The target is a bacterial protein known as large polyvalent protein associated domain-containing protein. Its site consists mostly of loops and mixes aromatic side chains with acidic and basic patches. The binder is a nanobody (VHH).

Target sequence: MEVKLTYKGMDSWSRPVYEDENGTLWKDVDPRKHREPDLCTSVYNAFDGEPDTNMKYMNKYEYAELVFIPERVTW

Starting nanobody: QLQLVESGGGLVQAGGSLRLSCTASGSTNVIGWFRQGPGKEREFVAYIYIDDGNTYYADSVKGRFTISRDNAKNTLYLQMNSLKSEDTAVYYCAAFQKLKYKSNQVWGKGTRVTVSS

Modelled complex:
């Protein structure tokens, strides 16, 4: 499946935050250049919430293709 | 359960230096420092990634502060040089753990730094 991730800004920990098509917020907890994105949900779906569940351990997203809009934000 | 204990805060004159320490009771993936000045929101200061040692600094502290780690002691340091009155804050050690199914964010109790002019 394809997951479209629209960039919404940086949280207070300087993590890029994205919103998917369902309104779920995803934080990249490893935004280093040349590293794969490491996306976590946010507690209470809050912009500055703590990282919660990692996408890579969710069966729904096991073969997901990520599309970053306009692009993946890195450090 | 991961615990973080900060130390090394105190009173220092502007232009001076101070080194903060943070001892971690277990493994982390990312560890770093935040600070909260009087009447201000908490702000990011610096990170170090445990796996490759890469560091990232807030613009306001670049060139003045250095984050480092002593692996043998499981201790994080923040060397603060050329201190300014605007560096006055409670400094918090903070860590990010990647657990199997979720992530965990842990904070220390903080250590106070006061920079006098």
């Amino acid at each position: 499946m394809e997951v479209k991730l629209t960039y919404k800004g940086m949280d207070s920990w300087s993590r890029p935050v994205y919103e998917d098509e369902n309104g779920t917020l995803w934080k990249d907890v490893d935004p280093r250049k040349h590293r794969e994105p490491d996306l976590c949900t946010s507690v209470y779906n809050a912009f500055d919430g703590e990282p919660d569940t990692n996408m890579k351990y969710m069966n729904k997203y096991e073969y997901a293709e990520l599309v970053f809009i306009p692009e993946r934000v890195t450090w | 359960q991961l615990q973080l204990v900060e130390s090394g805060g105190g009173l220092v004159q502007a232009g001076g230096s101070l080194r903060l320490s943070c001892t971690a009771s277990g493994s982390t993936n990312v560890i770093g420092w935040f600070r909260q000045g009087p009447g201000k929101e908490r702000e990011f200061v610096a990170y170090i990634y445990i796996d490759d040692g890469n560091t990232y600094y807030a613009d306001s502290v670049k060139g003045r502060f250095t984050i480092s780690r002593d692996n043998a002691k499981n201790t994080l340091y923040l060397q603060m040089n050329s201190l300014k009155s605007e560096d006055t804050a409670v400094y918090y050690c903070a860590a990010f753990q990647k657990l199997k199914y979720k992530s965990n964010q842990v904070w220390g109790k903080g250590t106070r730094v006061t920079v006098s002019s």

Numbering runs sequentially along each chain, without an antibody scheme. All structures and binding outcomes here are predictions, with no measured affinities behind them.

At the start, target Trp13 lies against binder Phe34, Tyr47, Ala94, Gln105 and Trp107, while target Trp75 meets binder Tyr47, Tyr49 and Tyr56. Binder Asp51 and Asp52 face the target's basic patch, Arg32 and Arg35, and binder Lys98 pairs with target Asp30 and Asp38. Each variant is made from, and compared with, the best design so far, called the incumbent. Replacements are always in the binder.

The first variant changes Phe96 to Leu and is level with the starting design by the score. Phenylalanine rests against target Val29 and Pro51, whereas the smaller leucine keeps only Val29. Elsewhere, binder Tyr101 gains a backbone hydrogen bond with target Asn54. The loss and gain may offset each other, and the starting design remains the incumbent.

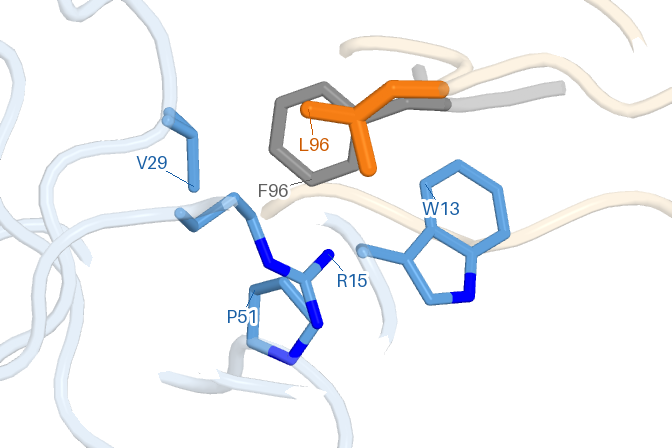
Phe96 to Leu beside target Trp13, Arg15, Val29 and Pro51, with the old side chain gray, the new one orange and target residues blue. Here and below, any dashes link polar atoms that lie close in one sampled model; the text counts only contacts that most of the models share.

With Lys100 to Met, the calculation shows no real preference. Both side chains only graze target Tyr57, so there seems to be little for either a charge or a hydrophobic chain to engage. The replacement is not kept.

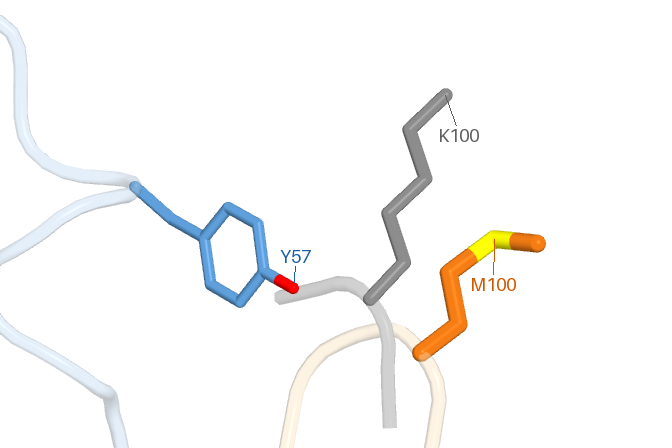
Lys100 to Met, shown with target Tyr57.

Asn54 to Tyr, Lys100 to Pro and Lys102 to Arg together are superior by the score. Binder Asn54 has no lasting contact, but the tyrosine reaches target Arg32 and Trp75, whose flat side-chain groups are natural partners for an aromatic ring. Pro100 gives up the faint contact with target Tyr57, and Arg102, like the lysine, just brushes target Asp52. The new ring is a plausible source of the gain, though this variant does not isolate it. All three replacements enter the incumbent.

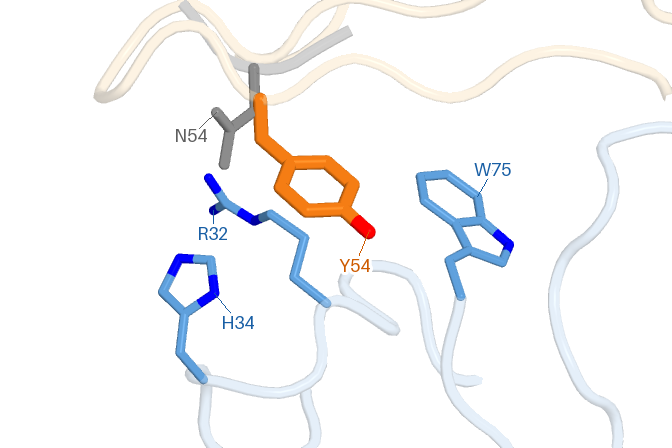
Asn54 to Tyr in the binder, near target Arg32, His34 and Trp75.

The calculation strongly disfavors the pair Tyr47 to Glu and Asp51 to Glu. In the incumbent, Tyr47 hydrogen-bonds to the backbone of target Trp13 and lies against both Trp13 and Trp75, while Asp51 forms salt bridges with target Arg32 and Arg35. The variant cannot be placed reliably on the target, so its contacts are unknown. A carboxylate between two tryptophans is probably costly, but the longer acid at 51 could also disturb the charge pairing. Both replacements are dropped.

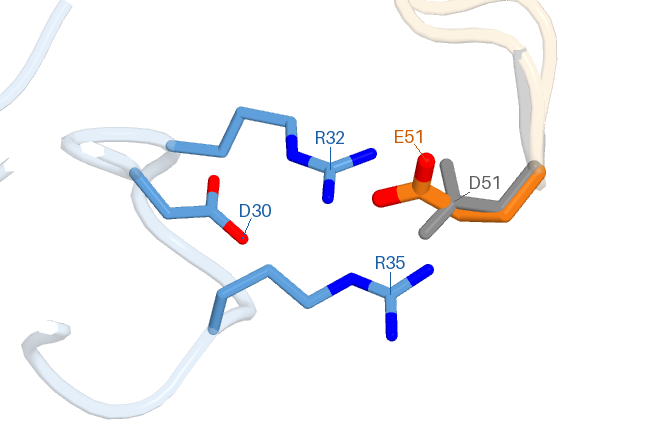
Asp51 to Glu with target Asp30, Arg32 and Arg35, the variant overlaid on the earlier design's pose.

A variant combining Tyr101 to Pro with Asn104 to Arg is favored by the calculation. Proline preserves the contact with target Tyr57 and adds a backbone hydrogen bond to target Asn54. Position 104 goes from no steady contact to a marginal one with target Glu50.

Their neighbors change too. Binder Pro100 now meets target Tyr57 and binder Arg102 forms a salt bridge with target Asp52, although binder Lys98 comes near the like charge of target Lys56. Consecutive prolines may hold the loop in a shape that suits this surface, but the two replacements cannot be credited separately. Both are carried forward.

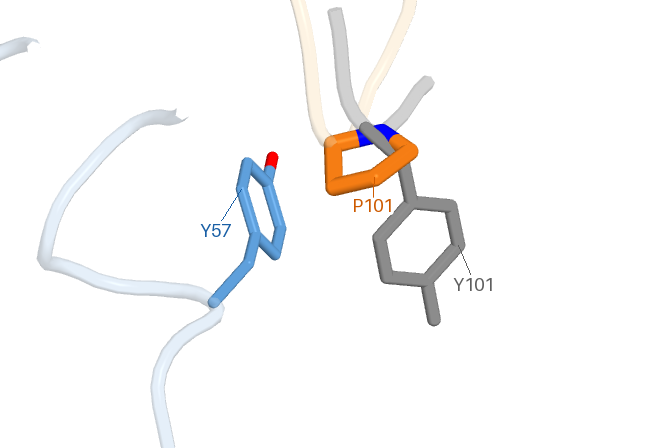
Tyr101 to Pro next to target Tyr57.

Arg102 to Lys with Gln105 to Glu leaves the score essentially unchanged. Lysine maintains the salt bridge to target Asp52. Glutamate keeps the glutamine's packing and turns its hydrogen bond with target Arg15 into a salt bridge, but it also sits close to the negative charge of target Glu50. Attraction and repulsion may cancel, and the incumbent stands.

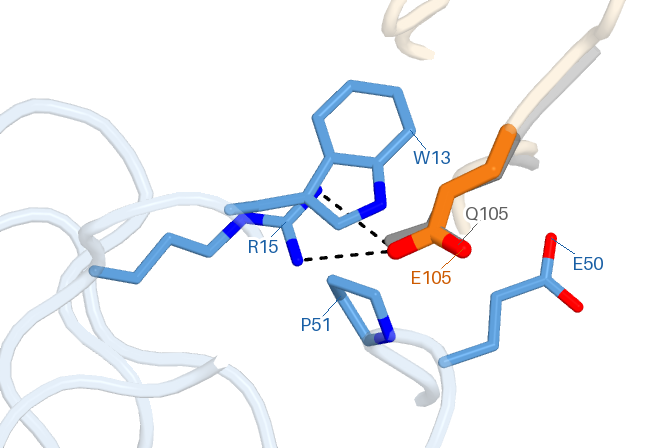
Gln105 to Glu among target Trp13, Arg15, Glu50 and Pro51.

Changing Tyr49 to Gly, Tyr54 to Phe and Tyr56 to Phe gives a design far inferior by the score, and it is discarded. All three tyrosines touch target Trp75 in the incumbent. Tyr49 and Tyr54 also meet target Arg32, and Tyr49 hydrogen-bonds to the backbone of target Val29. No dependable model of the new complex emerges. Glycine removes an entire ring and is the likeliest cause, although the two lost hydroxyls at 54 and 56 may contribute.

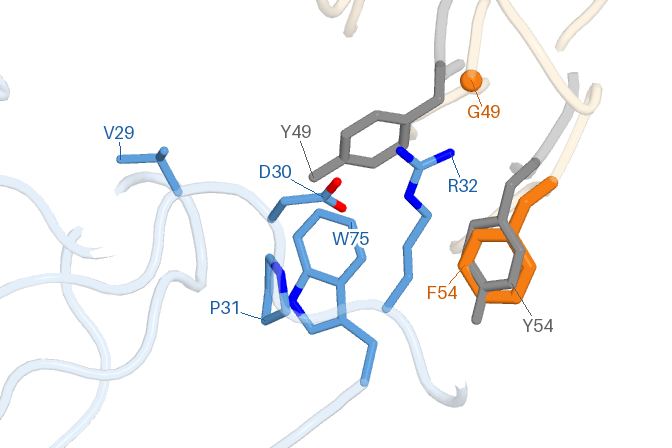
Tyr49 to Gly and Tyr54 to Phe, with target Val29, Asp30, Pro31, Arg32 and Trp75.

Tyr54 to Thr, Lys98 to His and Gln105 to His are jointly disfavored by the calculation. Threonine still reaches target Arg32 but not Trp75. His98, shorter than lysine and mostly neutral, loses the salt bridge to target Asp38. His105 retains the hydrogen bond to target Arg15 but lacks the backbone bond to target Glu50, and binder Ser103 loses its bond to the backbone of target Pro51. Any of these losses could matter, and none of the replacements is kept.

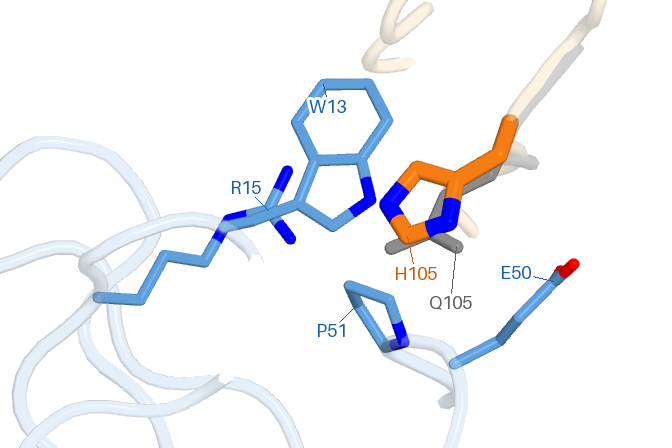
Gln105 to His, surrounded by target Trp13, Arg15, Glu50 and Pro51.

The variant with Tyr49 to Phe and Ser103 to Tyr is inferior by the score. Phenylalanine stays against target Arg32 and Trp75 but, lacking a hydroxyl, loses the hydrogen bond to target Val29. Tyr103 finds new partners, touching target Val29, Cys40 and Asn54 and hydrogen-bonding to target Asp38 and Asn54. However, the serine's bonds to the target backbone at Pro51 and Asp52 disappear, as does the backbone bond from binder Gln105 to target Glu50. The new contacts apparently do not repay these losses, and the incumbent is retained.

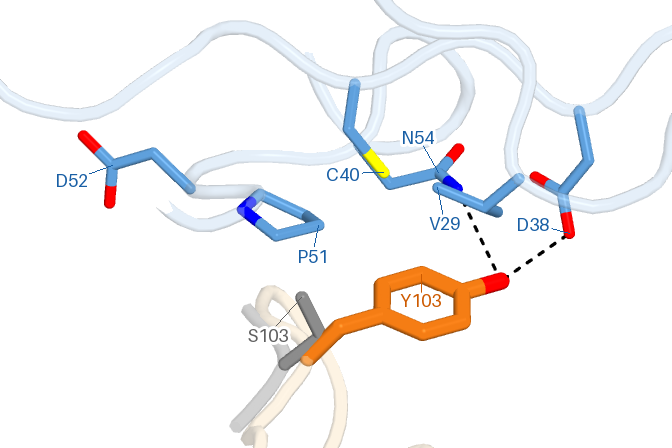
Ser103 to Tyr with target Val29, Asp38, Cys40, Pro51, Asp52 and Asn54.

Taken together, Tyr49 to Arg, Tyr56 to Phe and Pro101 to Gln are heavily disfavored by the calculation. The predicted placement is too uncertain to read contacts from. Arg49 would put a positive charge where a ring lies against target Arg32, which may be repulsive. Altering Tyr56 beside target Trp75, or loosening the loop where Pro101 meets target Asn54 and Tyr57, could add to the damage. The variant is set aside.

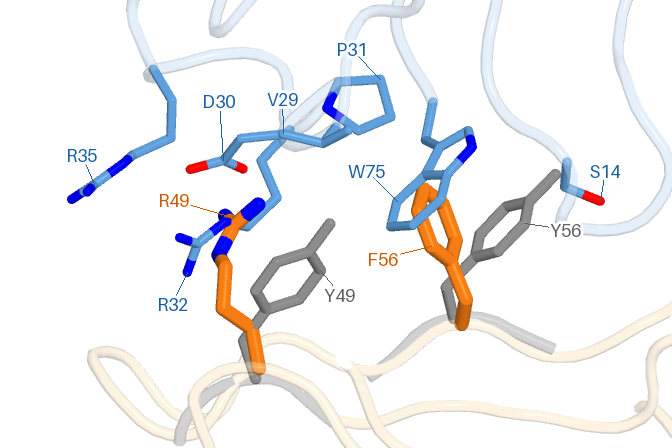
Tyr49 to Arg and Tyr56 to Phe laid onto the earlier design's pose, with target residues including Val29, Arg32 and Trp75.

Tyr49 to Trp, Asp52 to Phe and Tyr54 to Phe make a variant that is inferior by the score. The rings at 49 and 54 still contact target Arg32 and Trp75, but the hydrogen bond to target Val29 is gone. Binder position 52 trades its salt bridge with target Arg32 for a glancing contact with target Arg35. Aromatic packing alone seems not to replace these polar interactions, so the incumbent stays.

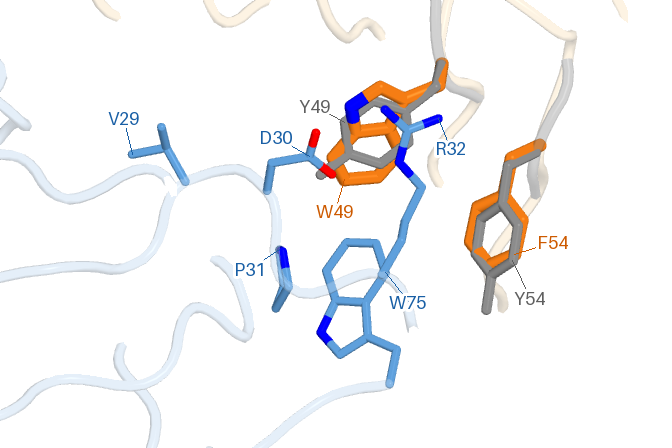
Tyr49 to Trp and Tyr54 to Phe beside target Val29, Asp30, Pro31, Arg32 and Trp75.

On its own, Tyr54 to Ser roughly ties with the incumbent and is not adopted. Serine loses target Trp75 and only skims Arg32, while binder Ser103 loses its backbone bond with target Asp52. The contacts do not explain why this costs so little. The ring at 54 appears dispensable in this background, which cautions against crediting it alone for the earlier gain.

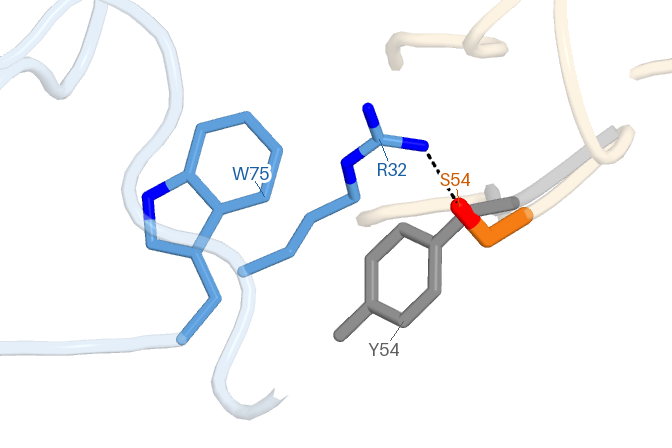
Tyr54 to Ser, shown with target Arg32 and Trp75.

The calculation is indifferent to Arg104 to Lys. Either basic side chain makes only marginal contact with target Glu50, with no salt bridge to gain or lose. Arg104 remains.

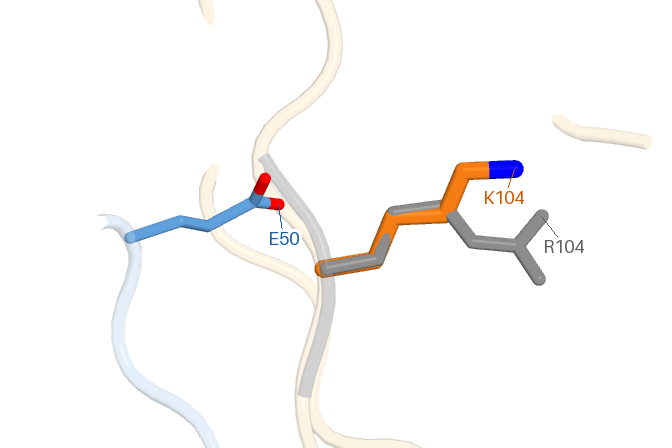
Arg104 to Lys near target Glu50.

Phe96 to Leu, now made in the current incumbent, is superior by the score and is kept. This time leucine holds both target Val29 and Pro51, just as phenylalanine does. Binder Phe44 gains contact with target Ser14 and binder Tyr49 with target Asp30, while binder Ser103 loses its bond to the backbone of target Pro51. The same replacement is neutral in the starting design, so its value depends on context. Perhaps the altered loop at 100 to 104 lets the smaller side chain settle more closely.

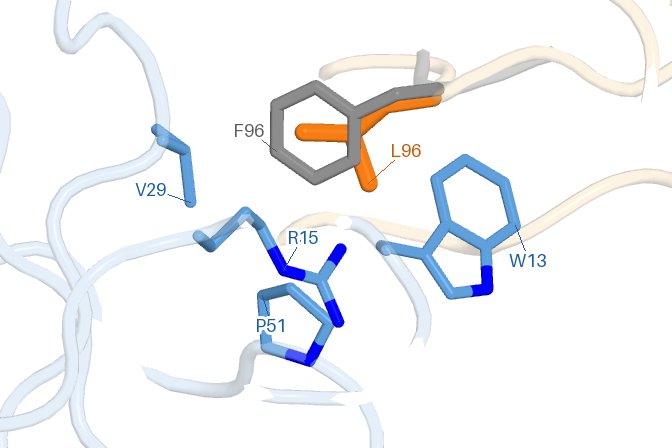
Phe96 to Leu with target Trp13, Arg15, Val29 and Pro51.

Lys98 to Arg is neither favored nor disfavored. Arginine keeps the salt bridge with target Asp38 and avoids the close approach to target Lys56, without an evident benefit. Either positive side chain seems adequate, and the incumbent keeps lysine.

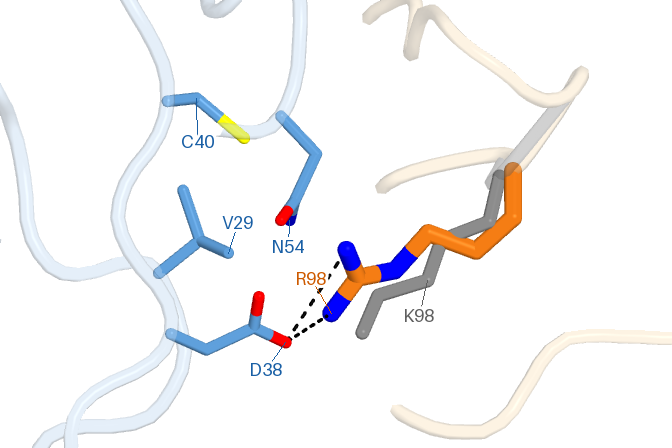
Lys98 to Arg beside target Val29, Asp38, Cys40 and Asn54.

Val30 to Ser is far superior by the score and joins the incumbent. Neither residue has a steady contact with the target, so the effect is presumably indirect. Binder Phe44 gains contact with target Trp13, and binder Tyr49 and Ser103 recover their hydrogen bonds to the target backbone at Val29 and Pro51, respectively. Binder Tyr47 loses its bond to the backbone of target Trp13. A small polar residue at 30 may let neighboring loops sit differently, but the contacts do not fully account for so large a gain.

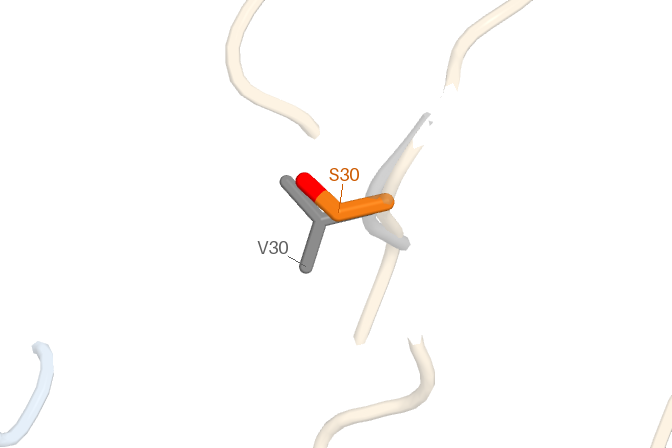
Val30 to Ser, with no target residue near enough to be drawn.

Repeating Arg104 to Lys in this background makes no appreciable difference to the score. Both residues again scarcely reach target Glu50, consistent with a peripheral position, and arginine is retained.

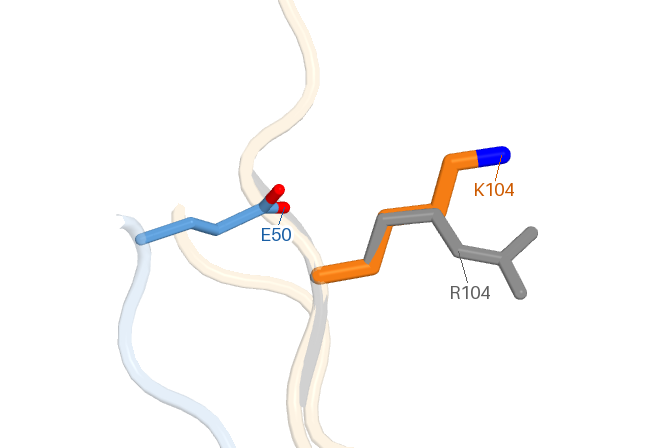
Arg104 to Lys, drawn with target Glu50.

The best design overall carries Val30 to Ser, Asn54 to Tyr, Phe96 to Leu, Lys100 to Pro, Tyr101 to Pro, Lys102 to Arg and Asn104 to Arg. It is far superior to the start by the score, and its interface is predicted with confidence.

Final nanobody: QLQLVESGGGLVQAGGSLRLSCTASGSTNSIGWFRQGPGKEREFVAYIYIDDGYTYYADSVKGRFTISRDNAKNTLYLQMNSLKSEDTAVYYCAALQKLPPRSRQVWGKGTRVTVSS

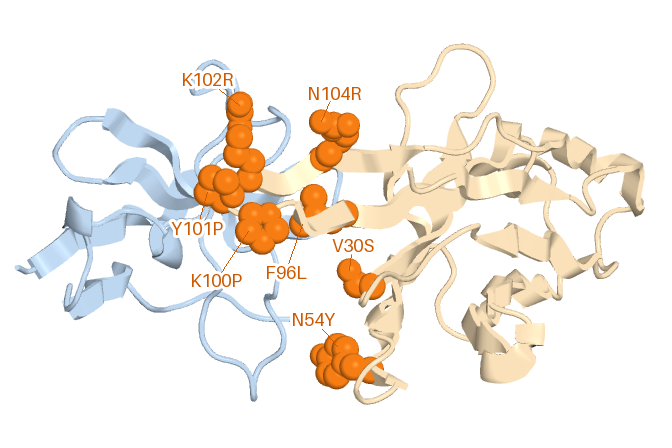
The whole final complex, with the target pale blue, the binder pale orange and side chains that differ from the start as orange spheres.

The predictions favor a binder that covers the target's Trp13 and Trp75 with aromatic side chains. Binder Phe34, Phe44, Tyr47 and Trp107 gather around the first, along with Ala94 and Gln105, and tyrosines 47, 49, 54 and 56 around the second. Tyr49 offers both a ring and a hydrogen bond to the target backbone. Every variant replacing it fares worse, though always with other changes present, whereas position 54 tolerates serine.

The favored charges complement the target: aspartates at binder 51 and 52 for the target's Arg32 and Arg35 patch, and lysine or arginine at binder 98 and 102 for target Asp38 and Asp52, respectively. Along the long binding loop, the calculation prefers prolines at 100 and 101, leucine at 96 in their company, and a small hydrogen-bonding serine at 103. Glutamine or glutamate at 105 serves target Arg15. Away from the contact surface, serine at binder 30 is strongly preferred to valine.

The predictions argue against combinations that put charge or glycine into the aromatic cluster at binder 47 and 49, remove the salt bridges at 52 or 98, or exchange hydrogen bonds to the target backbone for bulk at 103.